Gripping a protein surface where charged side chains, exposed backbone and nonpolar groups lie side by side is a problem of exchange: each polar group that gives up water needs a partner in return. Here the surface belongs to an AAA family ATPase from Actinomycetes, and the binder is a nanobody. The structures are models, so every effect on binding is a prediction, not a measurement.

Target sequence: MDYPSPLPFRRNAPLPVRRIEELGVEPADRRRWPATIPAVRNVLDQGLDLERLTVIVGENGSGKSTLVEAIAEAYGLNPEGGTHNARHSTQRTESGLAENLKLIRAGGASRKGVFLRAETMHGHFAYLDSIADQNTASDRNNFQSHGESFIEYFSHRSRINGLWIFDEAESALSFNGCLLLMAQVTRLLEDGCQVIMSTHSPLLASLAGADSPVDETMILQLDDFGIHHKEYDDLALVQDWRRFLEEPGGYLRHLI

Starting nanobody: QVQLQESGGGLVQPGGSLRLSCAASGSIIKNYRIGWYRQPPGKQREWVATINTHGRTYYADSVKGRFAISRDNAKNTVYLQMNDLKPEDTAVYYCNAKKKRASSWGQGTQVTVSS

Predicted structure:
Amino acid sequence: MDYPSPLPFRRNAPLPVRRIEELGVEPADRRRWPATIPAVRNVLDQGLDLERLTVIVGENGSGKSTLVEAIAEAYGLNPEGGTHNARHSTQRTESGLAENLKLIRAGGASRKGVFLRAETMHGHFAYLDSIADQNTASDRNNFQSHGESFIEYFSHRSRINGLWIFDEAESALSFNGCLLLMAQVTRLLEDGCQVIMSTHSPLLASLAGADSPVDETMILQLDDFGIHHKEYDDLALVQDWRRFLEEPGGYLRHLI
Amino acid sequence: QVQLQESGGGLVQPGGSLRLSCAASGSIIKNYRIGWYRQPPGKQREWVATINTHGRTYYADSVKGRFAISRDNAKNTVYLQMNDLKPEDTAVYYCNAKKKRASSWGQGTQVTVSS
């Protein structure tokens, strides 16, 4: 009985997408949406290098989802989310941006991937949040049945050694639910997967910070002026939350 | 454990240039993510530039186009070339070497941009 050697679960596995460029035979008209979005125009004009962990932050309308959806579609994933790799049945995003993108792969990299969106993950994260509640022993039998199902879901998908894309997958999670999701993402990274993550969460963004499980990290802040490289502590998101939490009363007095 | 020594700071007029050096000992610098950070007077330390283990460079917006980070593996040293200096660049500049969760900081070098 010969098992093929598993792909090395190594932190240095080749990147499924090391860079994004404009596809030379399909140039985008910079005067038409989505190329009018500054972040999208930056990618088309300059290309974008990606790392083992790339975290994308920015307000709604900054191009986060447009870019992440286009990367997922160009990679061959269903733009509505999931693990579907059928090229013949891939639906197009409304933006059409994927048609203008060339994804540059490292030699020997996996072609597998998973695209996880808030909509498709709602039930799974609600369950994850329910088991993060540290409530009583009376729920243990119930958790064992649902916990095994949910653990099997992630275990089954964690065998996909390749590109994982998260589009605001934390949107309904509690603090502890986010910590559990962070633990899952850490395992993916340690197993050599590549992760692209759009998020509003300072918790999830911290995976690219000082205590990252990998050395190859990048944080991109998207705004009306384009794409900006940041370190975690310099993110506006992080600074705003720190300022508020340092003295909430200062803010609350000015609301009245 | 890698040890870092910054040098090259000083007083400079606006529009001038300086080159900071971060010399490493005790380990090979090319295996580390190297960052320059600065702490302006009375403010928190802020990120300036990074060179990763593959030689890719990243810059904060405030210095992009004016500063350049580079690495000389033969000298085990990382540099920060600072051009077109402005009064707001006044700060103590630190280098940081990171490998996984291990992090080492230098002692800092003062840069003052003043007429």

Numbering runs sequentially along each chain, without an antibody scheme. All replacements are in the binder, and each mutant is compared with the template, the best design so far.

Q: In CDR3, Arg101 rests against target Asp211. What does p.Arg101Met do?

A: Predicted binding is essentially unchanged. Methionine lies against target Asp211 and Pro213, so its packing may offset whatever the charge supplies. The template keeps arginine.

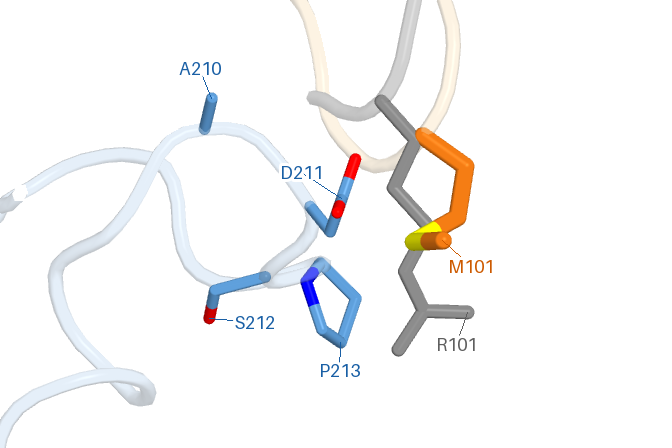
Close-up of p.Arg101Met near target Asp211 and Pro213, with the old side chain gray, the new one orange and target residues blue. Only one of the repeated predictions is pictured each time, with dashes for its possible hydrogen bonds; a bond that most other predictions lack is treated as absent in the text.

Q: His54 in CDR2 touches and hydrogen-bonds to target Glu216. How does p.His54Lys compare?

A: It scores about level with the template. Lysine still touches Glu216 but forms neither that hydrogen bond nor a salt bridge, suggesting the bond matters little. Histidine stays.

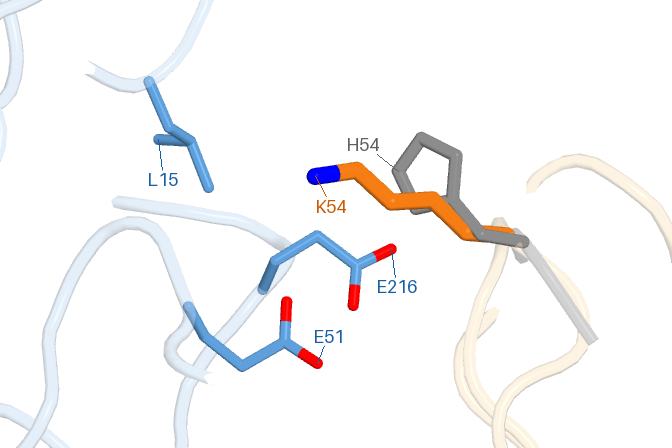
The p.His54Lys replacement with target Leu15, Glu51 and Glu216.

Q: Lys100 in CDR3 sits near the like charge of target Arg11, while its backbone hydrogen-bonds to target Asp215. What follows from p.Lys100Arg?

A: The mutant is predicted to bind more tightly and becomes the template. Arg100 keeps the backbone bond, forms a salt bridge with target Glu190 and hydrogen-bonds to the backbone of target Pro213. Binder Arg101 also gains contacts with both, so the benefit may come from the loop settling differently.

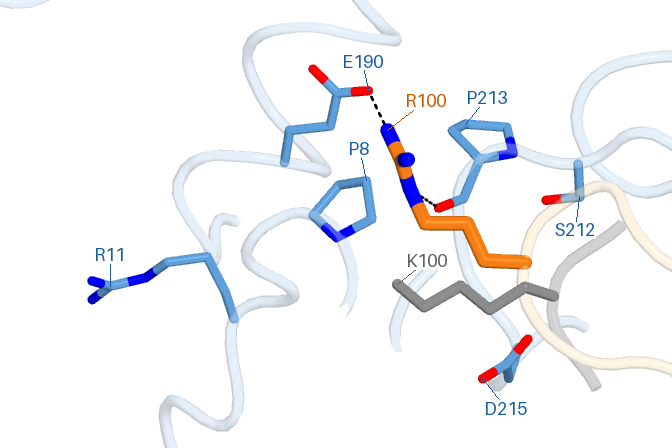
The p.Lys100Arg replacement with target Arg11, Glu190, Pro213 and Asp215.

Q: Lys98, also in CDR3, now touches target Ala210 and hydrogen-bonds to the backbone of target Val214. What about p.Lys98Arg?

A: Predicted binding is improved, and the replacement is carried forward. Arginine still touches Ala210, but bonds instead to target Thr217 and the backbone of target Ala208 and Gly209. Its broad guanidinium group probably bridges oxygens that lysine's single amino group cannot reach together.

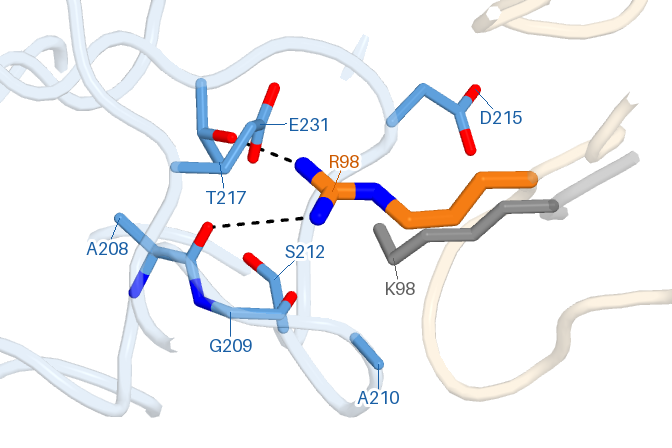
The p.Lys98Arg replacement with target Ala208, Gly209, Ala210 and Thr217.

Q: Tyr58 in CDR2 hydrogen-bonds to target Glu51 and lies against target Met218 and His229. Arg98 holds its new bonds, and Ala102 in CDR3 grazes target Ala210. How do p.Tyr58Asn, p.Arg98Leu and p.Ala102Leu fare together?

A: The mutant scores far below the template and is dropped. It has no reliable modelled pose. Losing the aromatic ring or arginine's hydrogen-bond donors could be responsible, as could added bulk at 102.

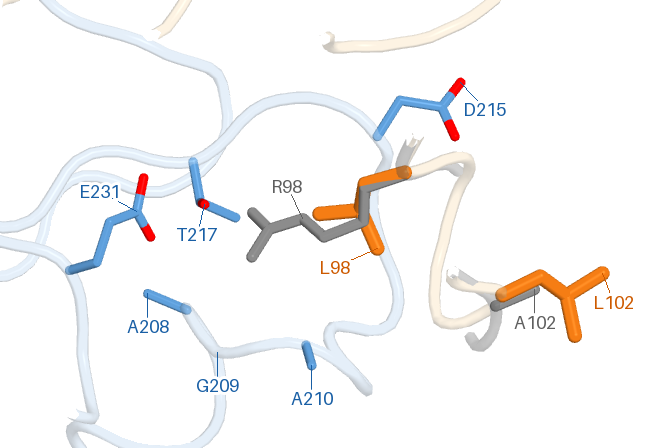
Replacements p.Arg98Leu and p.Ala102Leu, overlaid on the earlier pose near target Ala208, Gly209, Ala210 and Thr217.

Q: Lys99 in CDR3 only brushes target Asp215. What is the effect of p.Lys99Arg?

A: Predicted binding stays about the same. Arginine makes equally glancing contact, apparently too little for the choice of base to matter. Lysine remains.

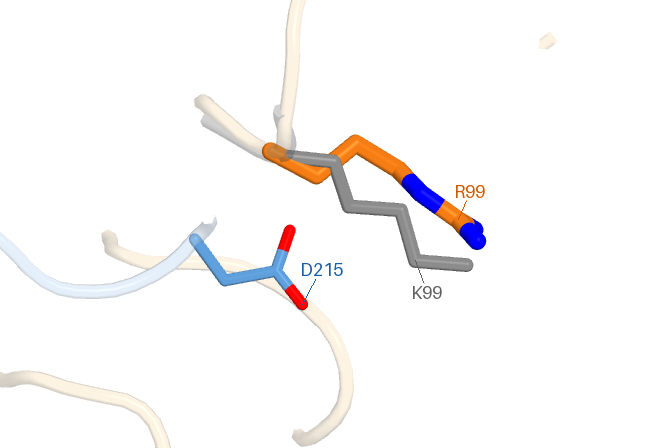
The p.Lys99Arg replacement beside target Asp215.

Q: In the current model, Arg100 lies against target Arg11, Pro213 and Val214, retaining its backbone bond to Asp215 but not its Glu190 salt bridge. Tyr58 and Arg98 sit as before. What happens with p.Tyr58Thr, p.Arg98Asn and p.Arg100Leu?

A: The combination is predicted to weaken binding greatly and is discarded. No trustworthy pose emerges. Threonine and asparagine are polar but may be too short to reach the old partners, though no single replacement can be blamed.

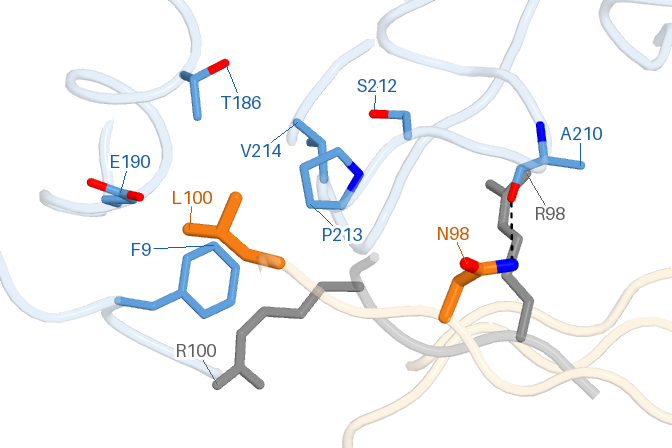
Replacements p.Arg100Leu and p.Arg98Asn with target Glu190, Ala210, Pro213 and Val214.

Q: Arg101 now pairs with target Glu190, touches Pro213 and bonds backbone to backbone with Ser212. With Tyr58 still on target Met218 and His229, and Arg98 on the loop around target Gly209, how do p.Tyr58Trp, p.Arg98Ser and p.Arg101Lys compare?

A: Predicted binding is sharply reduced, so the template stands. The mutant cannot be placed with confidence. Keeping an aromatic ring at 58 and a positive charge at 101 is not enough; losing Arg98 is a plausible cause, but is not isolated.

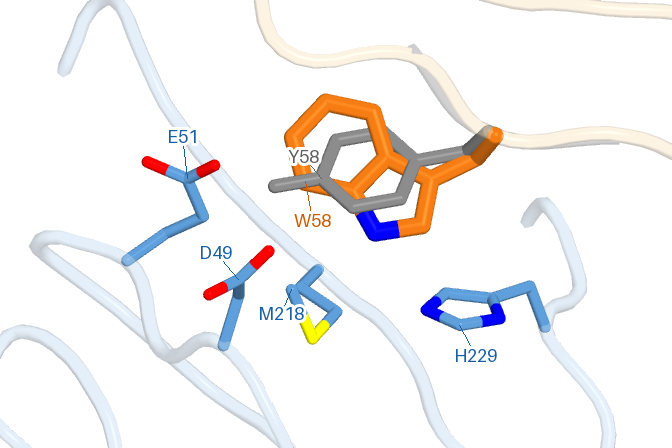
The p.Tyr58Trp replacement, overlaid on the earlier pose among target Asp49, Glu51, Met218 and His229.

Q: Arg100 lies against target Pro213, Val214 and the positively charged Arg11. What does reversing its charge with p.Arg100Asp do?

A: The mutant scores roughly level with the template and is not adopted. Aspartate keeps the backbone bond to target Asp215 but brings like charge near it, exchanging one repulsion for another. Elsewhere, binder Asn52 gains a bond to target Glu216, Arg98 trades target Ala208 for the Asp215 backbone, and Arg101 loses its bond to target Ser212. Positive charge at 100 therefore seems dispensable.

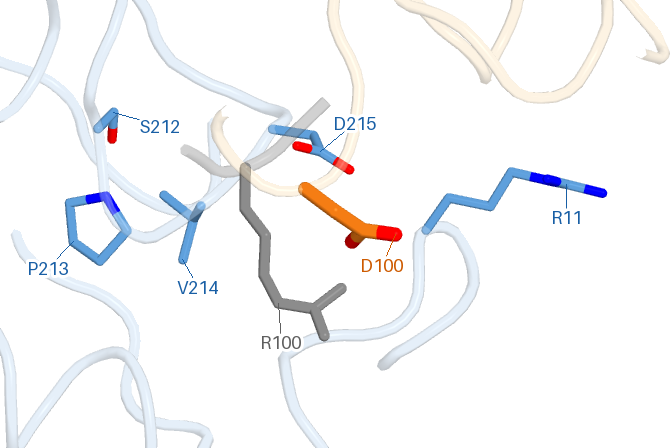
The p.Arg100Asp replacement with target Arg11, Pro213, Val214 and Asp215.

Q: Asn31 in CDR1 has no steady target contact. In CDR2, Asn52 hydrogen-bonds to target Glu51 and touches Glu216, while Thr53 touches Glu216 and bonds to it through side chain and backbone. What comes of p.Asn31Ala, p.Asn52Thr and p.Thr53Lys?

A: Together they are predicted to strengthen binding, and all enter the template. Ala31 makes no lasting contact, and Thr52 touches Glu216 without bonding to Glu51. Lys53 lies along target Asp215 and Glu216, keeps the backbone bond and forms a salt bridge with Asp215. That pairing suits this acidic loop, but its share of the gain is unknown.

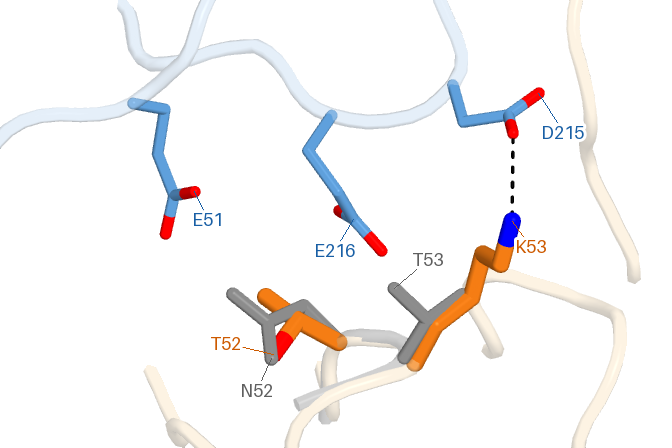
Replacements p.Thr53Lys and p.Asn52Thr with target Glu51, Asp215 and Glu216.

Q: Thr52 rests against target Glu216. How does p.Thr52Ser compare?

A: It is predicted to bind much more weakly and is set aside. Serine loses the Glu216 contact and scarcely reaches target Glu51. Threonine's methyl group may fill space or steady CDR2, although the contacts hardly explain so large a drop.

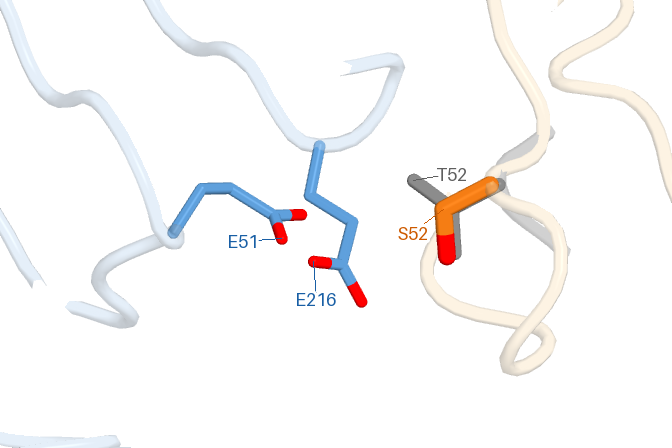
The p.Thr52Ser replacement with target Glu51 and Glu216.

Q: With Thr52 still against target Glu216, what does p.Thr52Asn, a return to the starting residue, do?

A: Predicted binding is reduced, and threonine stays. Asparagine touches Glu216 and regains the hydrogen bond to target Glu51, yet this does not pay off. Threonine thus contributes in this background, perhaps because its branched shape fits better than either serine or asparagine.

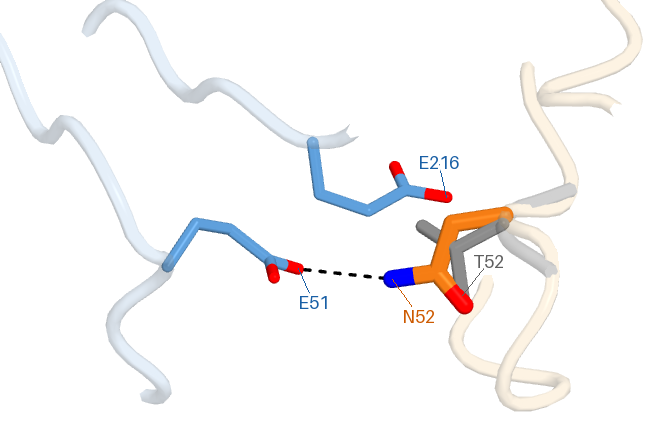
The p.Thr52Asn replacement with target Glu51 and Glu216.

Q: Arg33 in CDR1 forms salt bridges with target Glu216 and Glu231 and bonds to the Thr217 backbone. Lys53 pairs with target Asp215, and Arg101 with target Glu190. What results from p.Arg33Val, p.Lys53Glu and p.Arg101Thr?

A: This mutant falls far below the template in predicted binding and is not kept. Its pose is uncertain. Removing these salt bridges and placing glutamate beside an acidic loop probably spoils the charge match, though the individual costs are unresolved.

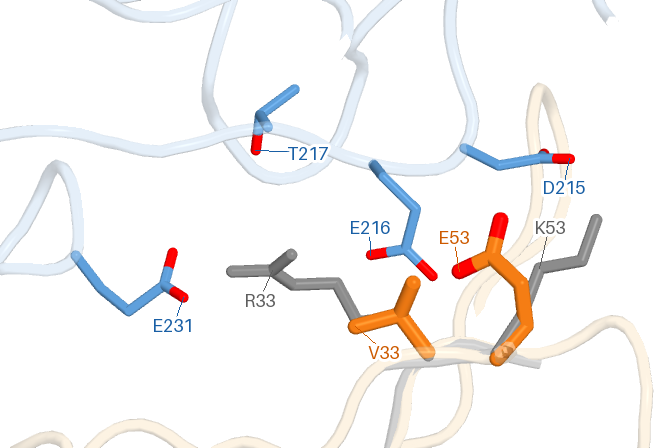
Replacements p.Lys53Glu and p.Arg33Val, overlaid on the earlier pose near target Asp215, Glu216, Thr217 and Glu231.

Q: Arg98 touches target Ala210, bonds to Ala208, Gly209 and Thr217, and now also pairs with target Glu231. What does p.Arg98Met do alone?

A: It is predicted to weaken binding severely, so arginine remains. No dependable pose is found. Methionine is long and flexible but has no charge or side-chain donors, suggesting that reach alone is insufficient.

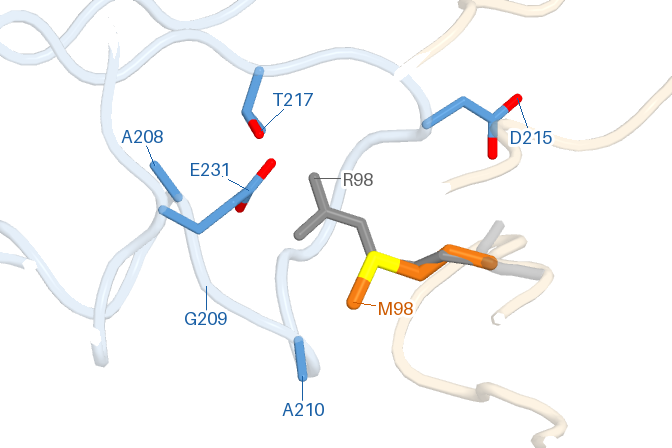
The p.Arg98Met replacement, overlaid on the earlier pose near target Ala208, Gly209, Thr217 and Glu231.

Q: Arg98 has the same polar partners and still rests on target Ala210. How does p.Arg98Phe fare?

A: The mutant scores far below the template, which is retained. Again the model gives no convincing placement. Phenylalanine is flat like guanidinium but cannot donate hydrogen bonds, supporting the inference that this site needs positively charged donors.

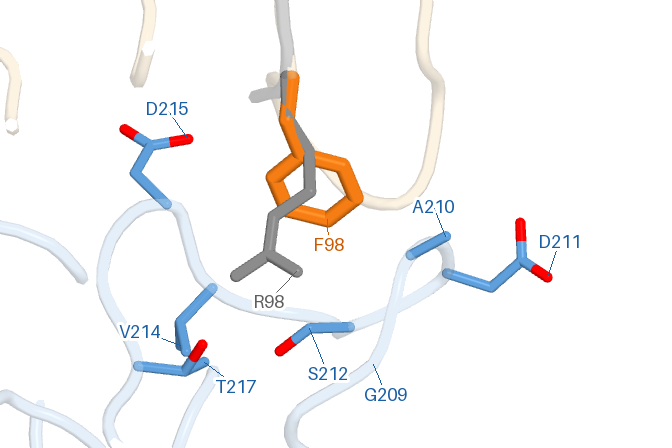
The p.Arg98Phe replacement, overlaid on the earlier pose near target Gly209, Ala210, Asp215 and Thr217.

The best design carries p.Asn31Ala, p.Asn52Thr, p.Thr53Lys, p.Lys98Arg and p.Lys100Arg. It is predicted to bind far more tightly than the start, with a confidently modelled interface.

Final nanobody: QVQLQESGGGLVQPGGSLRLSCAASGSIIKAYRIGWYRQPPGKQREWVATITKHGRTYYADSVKGRFAISRDNAKNTVYLQMNDLKPEDTAVYYCNARKRRASSWGQGTQVTVSS

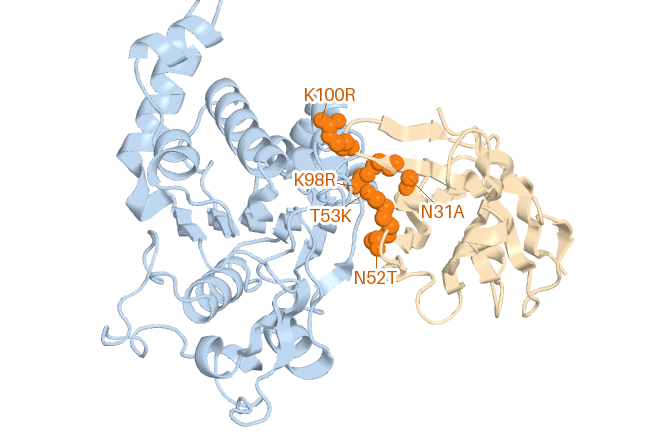
The whole final complex, with the target pale blue, the binder pale orange and side chains that differ from the start as orange spheres.

The predictions favor basic side chains placed where they reach the target's acids and backbone oxygens. The clearest case is binder Arg98, spanning the Ala208 to Ala210 loop, Thr217 and Glu231. Threonine is preferred at binder position 52, against target Glu216. Binder Arg33, Lys53 and Arg101 pair with target acids, and Tyr58 covers target Met218 and His229, although their individual worth in this design is untested. Binder Trp47, Arg56 and Asp61 complete the modelled interface and are never varied.

Positions 54, 99 and 100 allow some latitude, with arginine favored over lysine at 100, and 101 accepts methionine in the starting design. The predictions argue against nonpolar residues at 98, serine or asparagine at 52, and stripping away several salt bridges at once.